The starting design is a 117-residue nanobody modelled against an HMA domain-containing protein from Corynebacterium, where it straddles an acidic helix and the neighbouring strand. All structures and binding outcomes here come from computation, and none has been measured.

Target sequence: MTKNYSISGPSTEAAVDSLVDEVQLVRGIHTVDVDLENGRLTVSGEDFSGEEILQAIATAGYTLTNE

Starting nanobody: QLQLVESGGGLVQAGGSLRLSCTASGSMRYMGWFRQGPGKEREFVAVINTRSGNTYYVDSVKGRFTISRDNAKNTLYLQMNSLKSEDTAVYYCAALSRYNRRDADYWGKGTRVTVSS

The two are predicted to dock like this:
Amino acid sequence: MTKNYSISGPSTEAAVDSLVDEVQLVRGIHTVDVDLENGRLTVSGEDFSGEEILQAIATAGYTLTNE
Amino acid sequence: QLQLVESGGGLVQAGGSLRLSCTASGSMRYMGWFRQGPGKEREFVAVINTRSGNTYYVDSVKGRFTISRDNAKNTLYLQMNSLKSEDTAVYYCAALSRYNRRDADYWGKGTRVTVSS
Repeated sequence: MTKNYSISGPSTEAAVDSLVDEVQLVRGIHTVDVDLENGRLTVSGEDFSGEEILQAIATAGYTLTNE
Repeated sequence: QLQLVESGGGLVQAGGSLRLSCTASGSMRYMGWFRQGPGKEREFVAVINTRSGNTYYVDSVKGRFTISRDNAKNTLYLQMNSLKSEDTAVYYCAALSRYNRRDADYWGKGTRVTVSS
């Protein structure tokens, strides 16, 4: 299962590492790809909760955006 | 081409320890270890972010295995303590451009670890 999120937030490498840290903690996540140039977070895995991904994004200091 | 050479595998009794090494010709954002047990698919063990030093483990090895890296030598380590028969596998050093628990961009040839009861 693969989900894409449009996000906005800090653009430093340290902030991206923190986002990966928070997202990978969600049960069932296998891959995390952050593309800040396009404002996109892509996650893949099995049986993961979309609500927990949203919480991870917020905890890392990012916000969801409308495309 | 990034080259990865593992060493340190061997036979050890359950409860024992081994330290694996991987000498790399360069680095990627993530460096780590995967393993393949008899009759099983290759599975994630641990990865380290080479910029931040953050580490990530599969649950079954947390508290027993420690991944670390010597940046000056481009050498990756896996300290394996409290080994169990279930840890018997070929251990592969791996390099990844992105966080990924399923696959890697480059692989070593592997080093065999056998844990006897």

Numbering runs sequentially along each chain, without an antibody scheme. On the helix, binder R29 and R51 form salt bridges to target E13, binder N49 and R51 engage target D17, and binder N54 and Y56 hydrogen-bond to target D21. The binder loop from R98 to R102 follows the target strand from D33 to H30, with binder Y99 touching both strand and helix.

Q: Does Y99L bring stronger predicted binding than the starting design has?

A: No, it weakens. The tyrosine rests against target V20, Q24 and V32, hydrogen-bonds to Q24 and pairs its backbone with V32. Leucine, lacking the ring and hydroxyl, ends up against target D21 and L25 in a different pose.

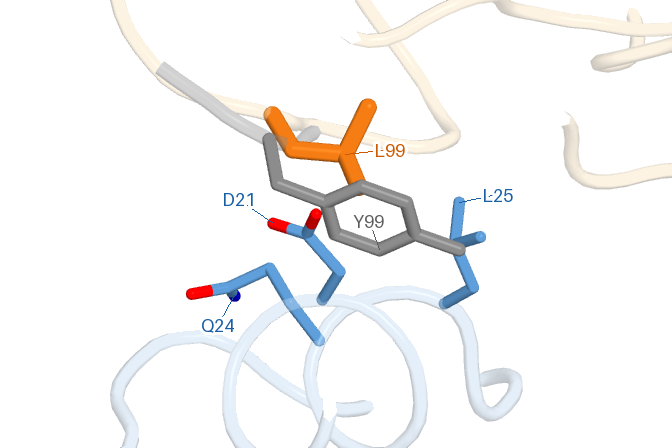
Y99L near target D21, Q24 and L25, with the old binder overlaid on the new pose (old side chain gray, new orange, target residues blue). Here and below, any dashes link polar atoms that lie close in one sampled model; the text follows the consensus of the predictions, so the two can differ.

Q: Does R101V+R102S give better predicted affinity than the current lead?

A: No, poorer. V101 keeps the backbone hydrogen bond to target H30 but stops packing against it, while S102 only grazes the histidine that R102 bonded to. Either loss could be responsible.

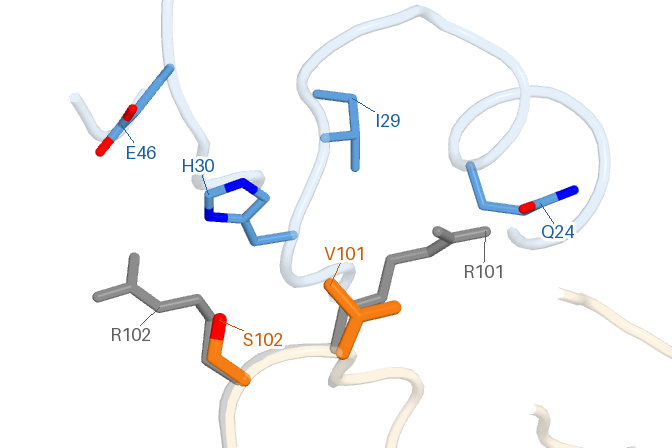
R101V+R102S beside target Q24, I29, H30 and E46.

Q: Consider S52R. Does it raise, lower or preserve modelled binding?

A: It lowers it. Serine hardly reaches target D17, whereas arginine forms a salt bridge there and touches target A14. However, binder R29 loses its bridge to target E13, which may outweigh the gain.

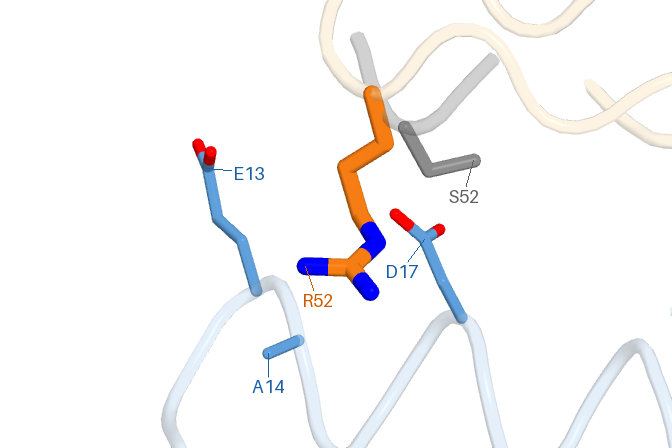
S52R with target E13, A14 and D17.

Q: Is Y99T predicted to strengthen or weaken binding?

A: To weaken it. The short threonine contacts target Q24 and L25 but gives up V20 and V32. The pose shifts, bringing binder Y30 and F44 into contact while breaking the links from binder R29 and N54 to the helix.

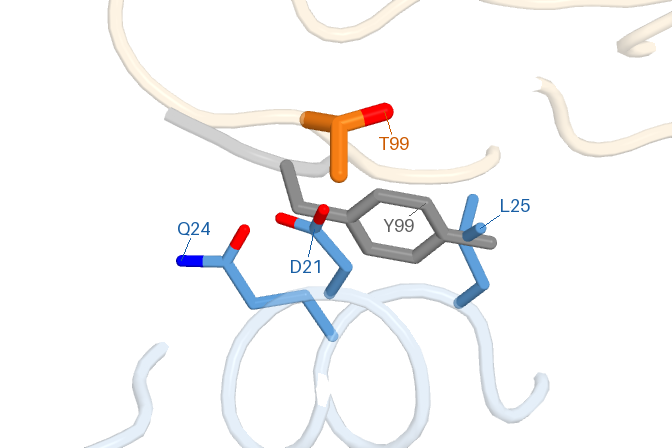
Y99T near target D21, Q24 and L25, with the old binder overlaid on the new pose.

Q: Is it true that R101K would leave binding unaffected?

A: No, predicted binding drops. Lysine preserves the charge and the backbone bond to target H30 but loses the packing, suggesting that charge alone cannot replace arginine here.

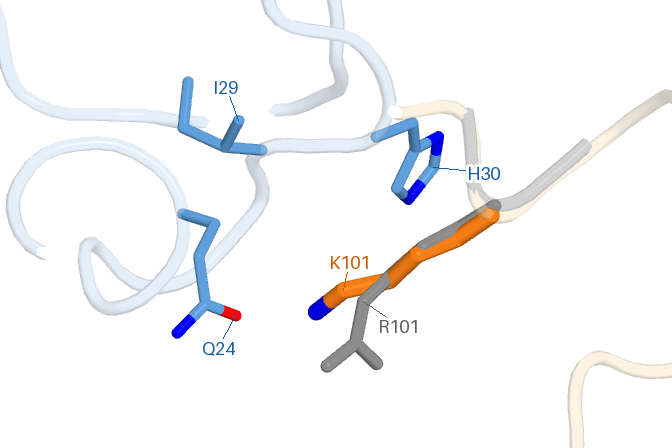
R101K beside target Q24, I29 and H30.

Q: Does Y99Q bring stronger binding than the current lead has?

A: No, predicted binding is far weaker, and no reliable pose emerges. Glutamine can hydrogen-bond, but probably cannot replace a ring spanning target V20, Q24 and V32.

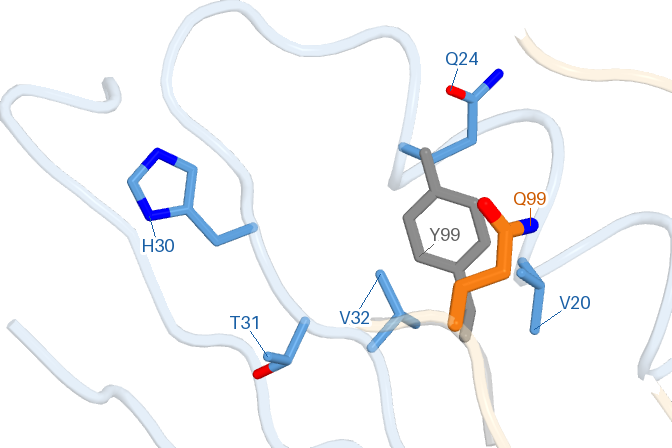
Y99Q overlaid on the earlier pose, near target V20, Q24 and V32.

Q: Does N54R give this binder better affinity?

A: Yes, predicted affinity improves, and this variant becomes the current lead. A hydrogen bond to target D21 becomes a salt bridge, and the longer side chain lies against target D17, a plausible match for this acidic helix. Nearby, binder N49, S52 and Y56 gain contacts, while R51 loses both salt bridges.

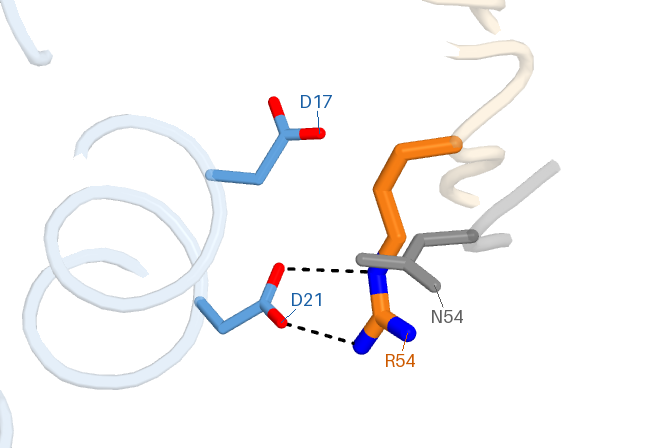
N54R with target D17 and D21.

Q: Consider R29H+Y56H. Does it raise, lower or preserve predicted binding?

A: It lowers it sharply, leaving the nanobody's placement uncertain. Histidine is mostly uncharged and smaller than tyrosine, so both the bridge to target E13 and the packing across V20, D21 and Q24 may suffer.

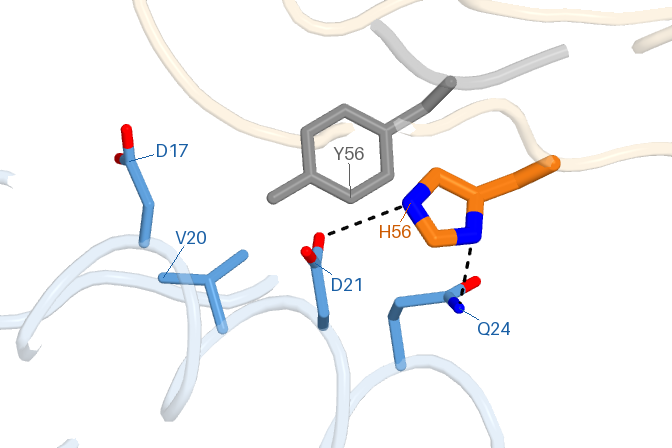
Y56H with target D17, V20, D21 and Q24.

Q: Is R54A predicted to strengthen or weaken binding?

A: To weaken it. Alanine makes no lasting contact where arginine engaged target D17 and D21, and the contacts gained with N54R disappear. New salt bridges from binder R29 and R51 apparently do not compensate.

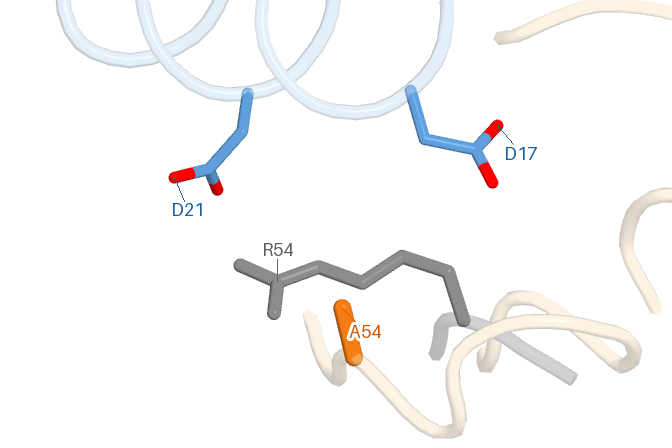
R54A beside target D17 and D21.

Q: Would R51Q leave binding unaffected?

A: Yes, the prediction is essentially unchanged. Both side chains lean against target E13, and R51 has no salt bridge to lose in the current lead, which stays as it is.

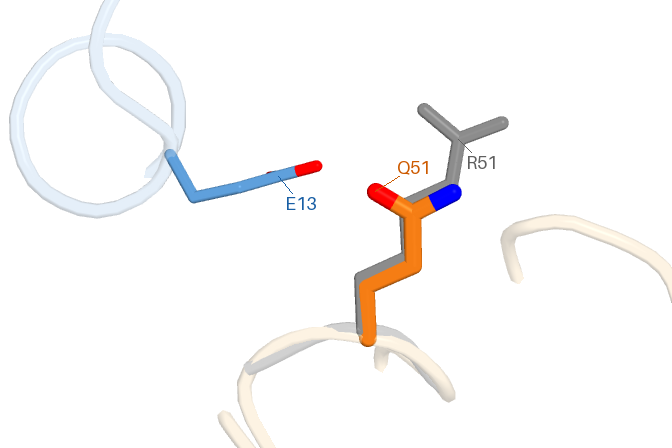
R51Q next to target E13.

Q: Does Y56W bring about stronger binding?

A: Yes, stronger binding is predicted, so the current lead becomes N54R+Y56W. Tryptophan retains the hydrogen bond to target D21 and the packing against V20 and Q24, while its other packing contact moves from D21 to D17. The broader ring may cover the helix better. Binder R51 also regains its bridge to target E13.

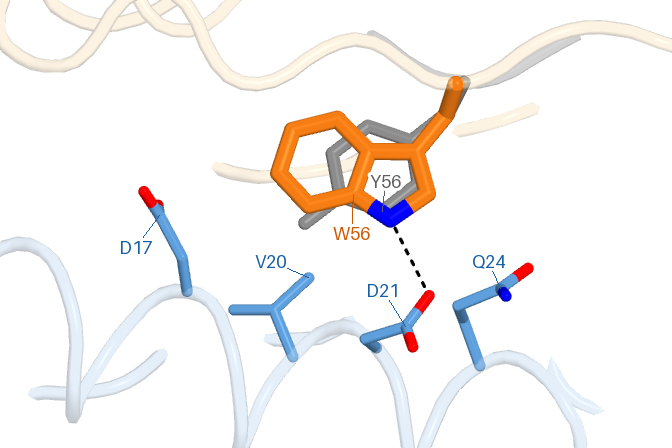
Y56W among target D17, V20, D21 and Q24.

Q: Does Y99T give better affinity in this new background?

A: No, predicted affinity is far poorer, and this time there is no dependable pose. The improvements along the helix apparently cannot replace tyrosine's hold on target V20, Q24 and V32.

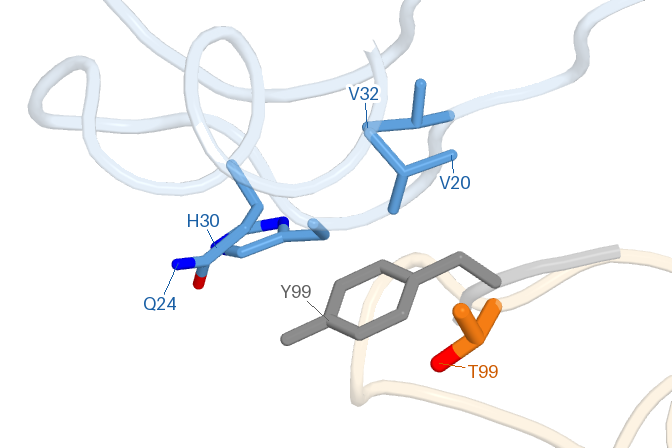
Y99T overlaid on the earlier pose, near target V20, Q24, H30 and V32.

Q: Consider R51Q+R98Y. Does it raise, lower or preserve computed binding?

A: It raises it, and both substitutions join the current lead. Q51 still touches target E13, and Y98 still lies against target T31 and D33. Both salt bridges go, as does a hydrogen bond from binder N100 to target T31, so the contacts do not explain the gain. The earlier neutral R51Q result points toward R98Y, though that substitution is never tested alone.

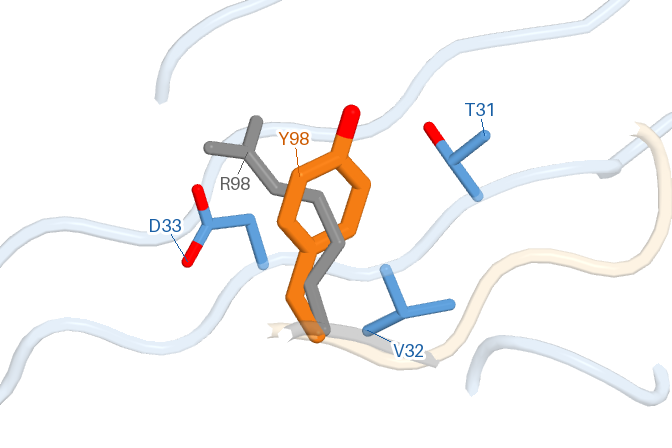
R98Y with target T31, V32 and D33.

Q: Is R29N+N100S predicted to strengthen or weaken binding?

A: To weaken it greatly, with no settled pose. Asparagine cannot form arginine's salt bridge to target E13, and serine offers less surface to target T31. Their effects cannot be separated.

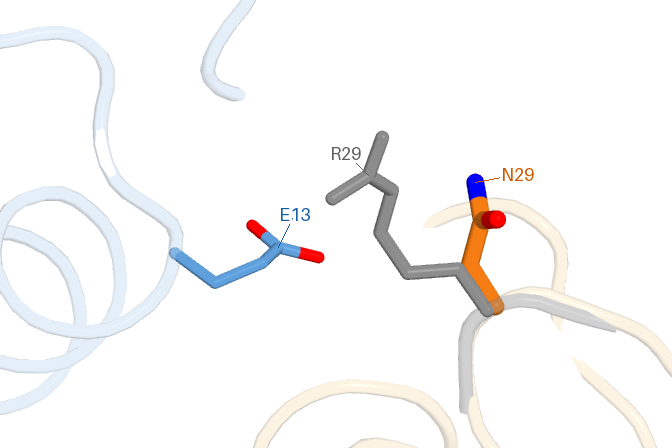
R29N overlaid on the earlier pose, near target E13.

Q: Is it true that R101W would leave binding unaffected?

A: No, modelled binding falls steeply. The backbone bond to target H30 vanishes, and the nanobody docks differently, with tryptophan against target A14.

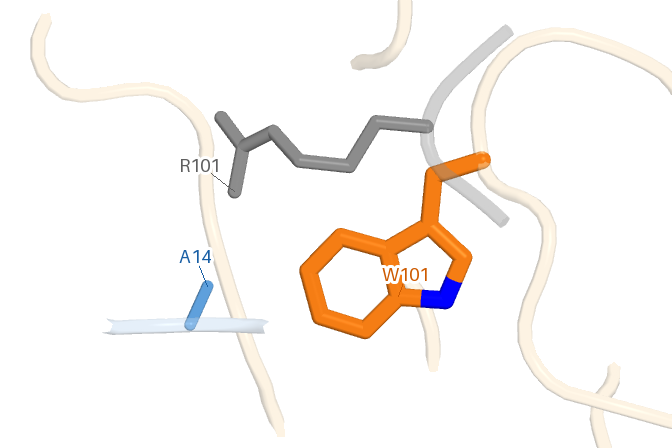
R101W near target A14, with the old binder overlaid on the new pose.

Q: Does R101Y bring stronger binding than the current lead has?

A: No, predicted binding is much weaker. The pose again changes, the bond to target H30 goes, and tyrosine finds no consistent partner. Arginine contributes only that backbone bond in the current lead, so the contacts leave its advantage unexplained.

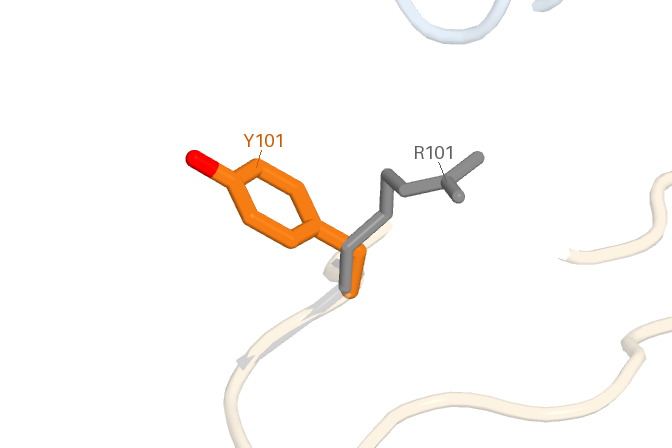
R101Y with the old binder overlaid on the new pose and no target residue close enough to draw.

Q: Does N49K+R54I give this binder better affinity?

A: No, predicted affinity is far poorer, and the pose is unresolved. Isoleucine cannot make arginine's bridge to target D21, and lysine may be too long to replace asparagine's hydrogen bond to target D17. Either could be responsible.

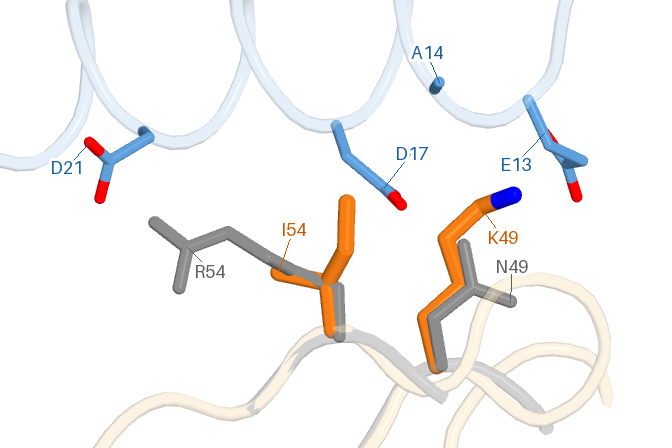
N49K+R54I overlaid on the earlier pose, near target E13, A14, D17 and D21.

The best design overall is R51Q+N54R+Y56W+R98Y, predicted to bind far better than the start through a confidently modelled interface.

Final sequence: QLQLVESGGGLVQAGGSLRLSCTASGSMRYMGWFRQGPGKEREFVAVINTQSGRTWYVDSVKGRFTISRDNAKNTLYLQMNSLKSEDTAVYYCAALSYYNRRDADYWGKGTRVTVSS

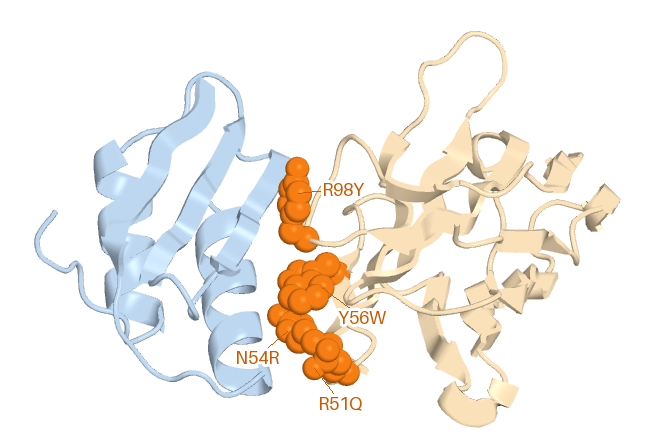
The final complex, with the target pale blue, the binder pale orange and side chains that differ from the start as orange spheres.

Along the target helix, the predictions favor a long, positive side chain at binder position 54 and a broad aromatic hydrogen-bond donor at 56, both engaging target D17 and D21. Binder N49 and S52 supply compact polar contacts, and position 51 tolerates glutamine. Binder R29 pairs with target E13 and seems worth keeping, although it is never changed alone.

Along the strand, they favor tyrosine at binder position 99, spanning target V20, Q24 and V32, and arginine at 101, backbone-paired with target H30. Binder Y98, N100 and R102 complete that surface, with evidence only from paired substitutions. The predictions argue against smaller, nonaromatic residues at 99, against lysine or aromatic rings at 101, and against adding arginine simply because the target is acidic: it helps at 54 but hurts at 52.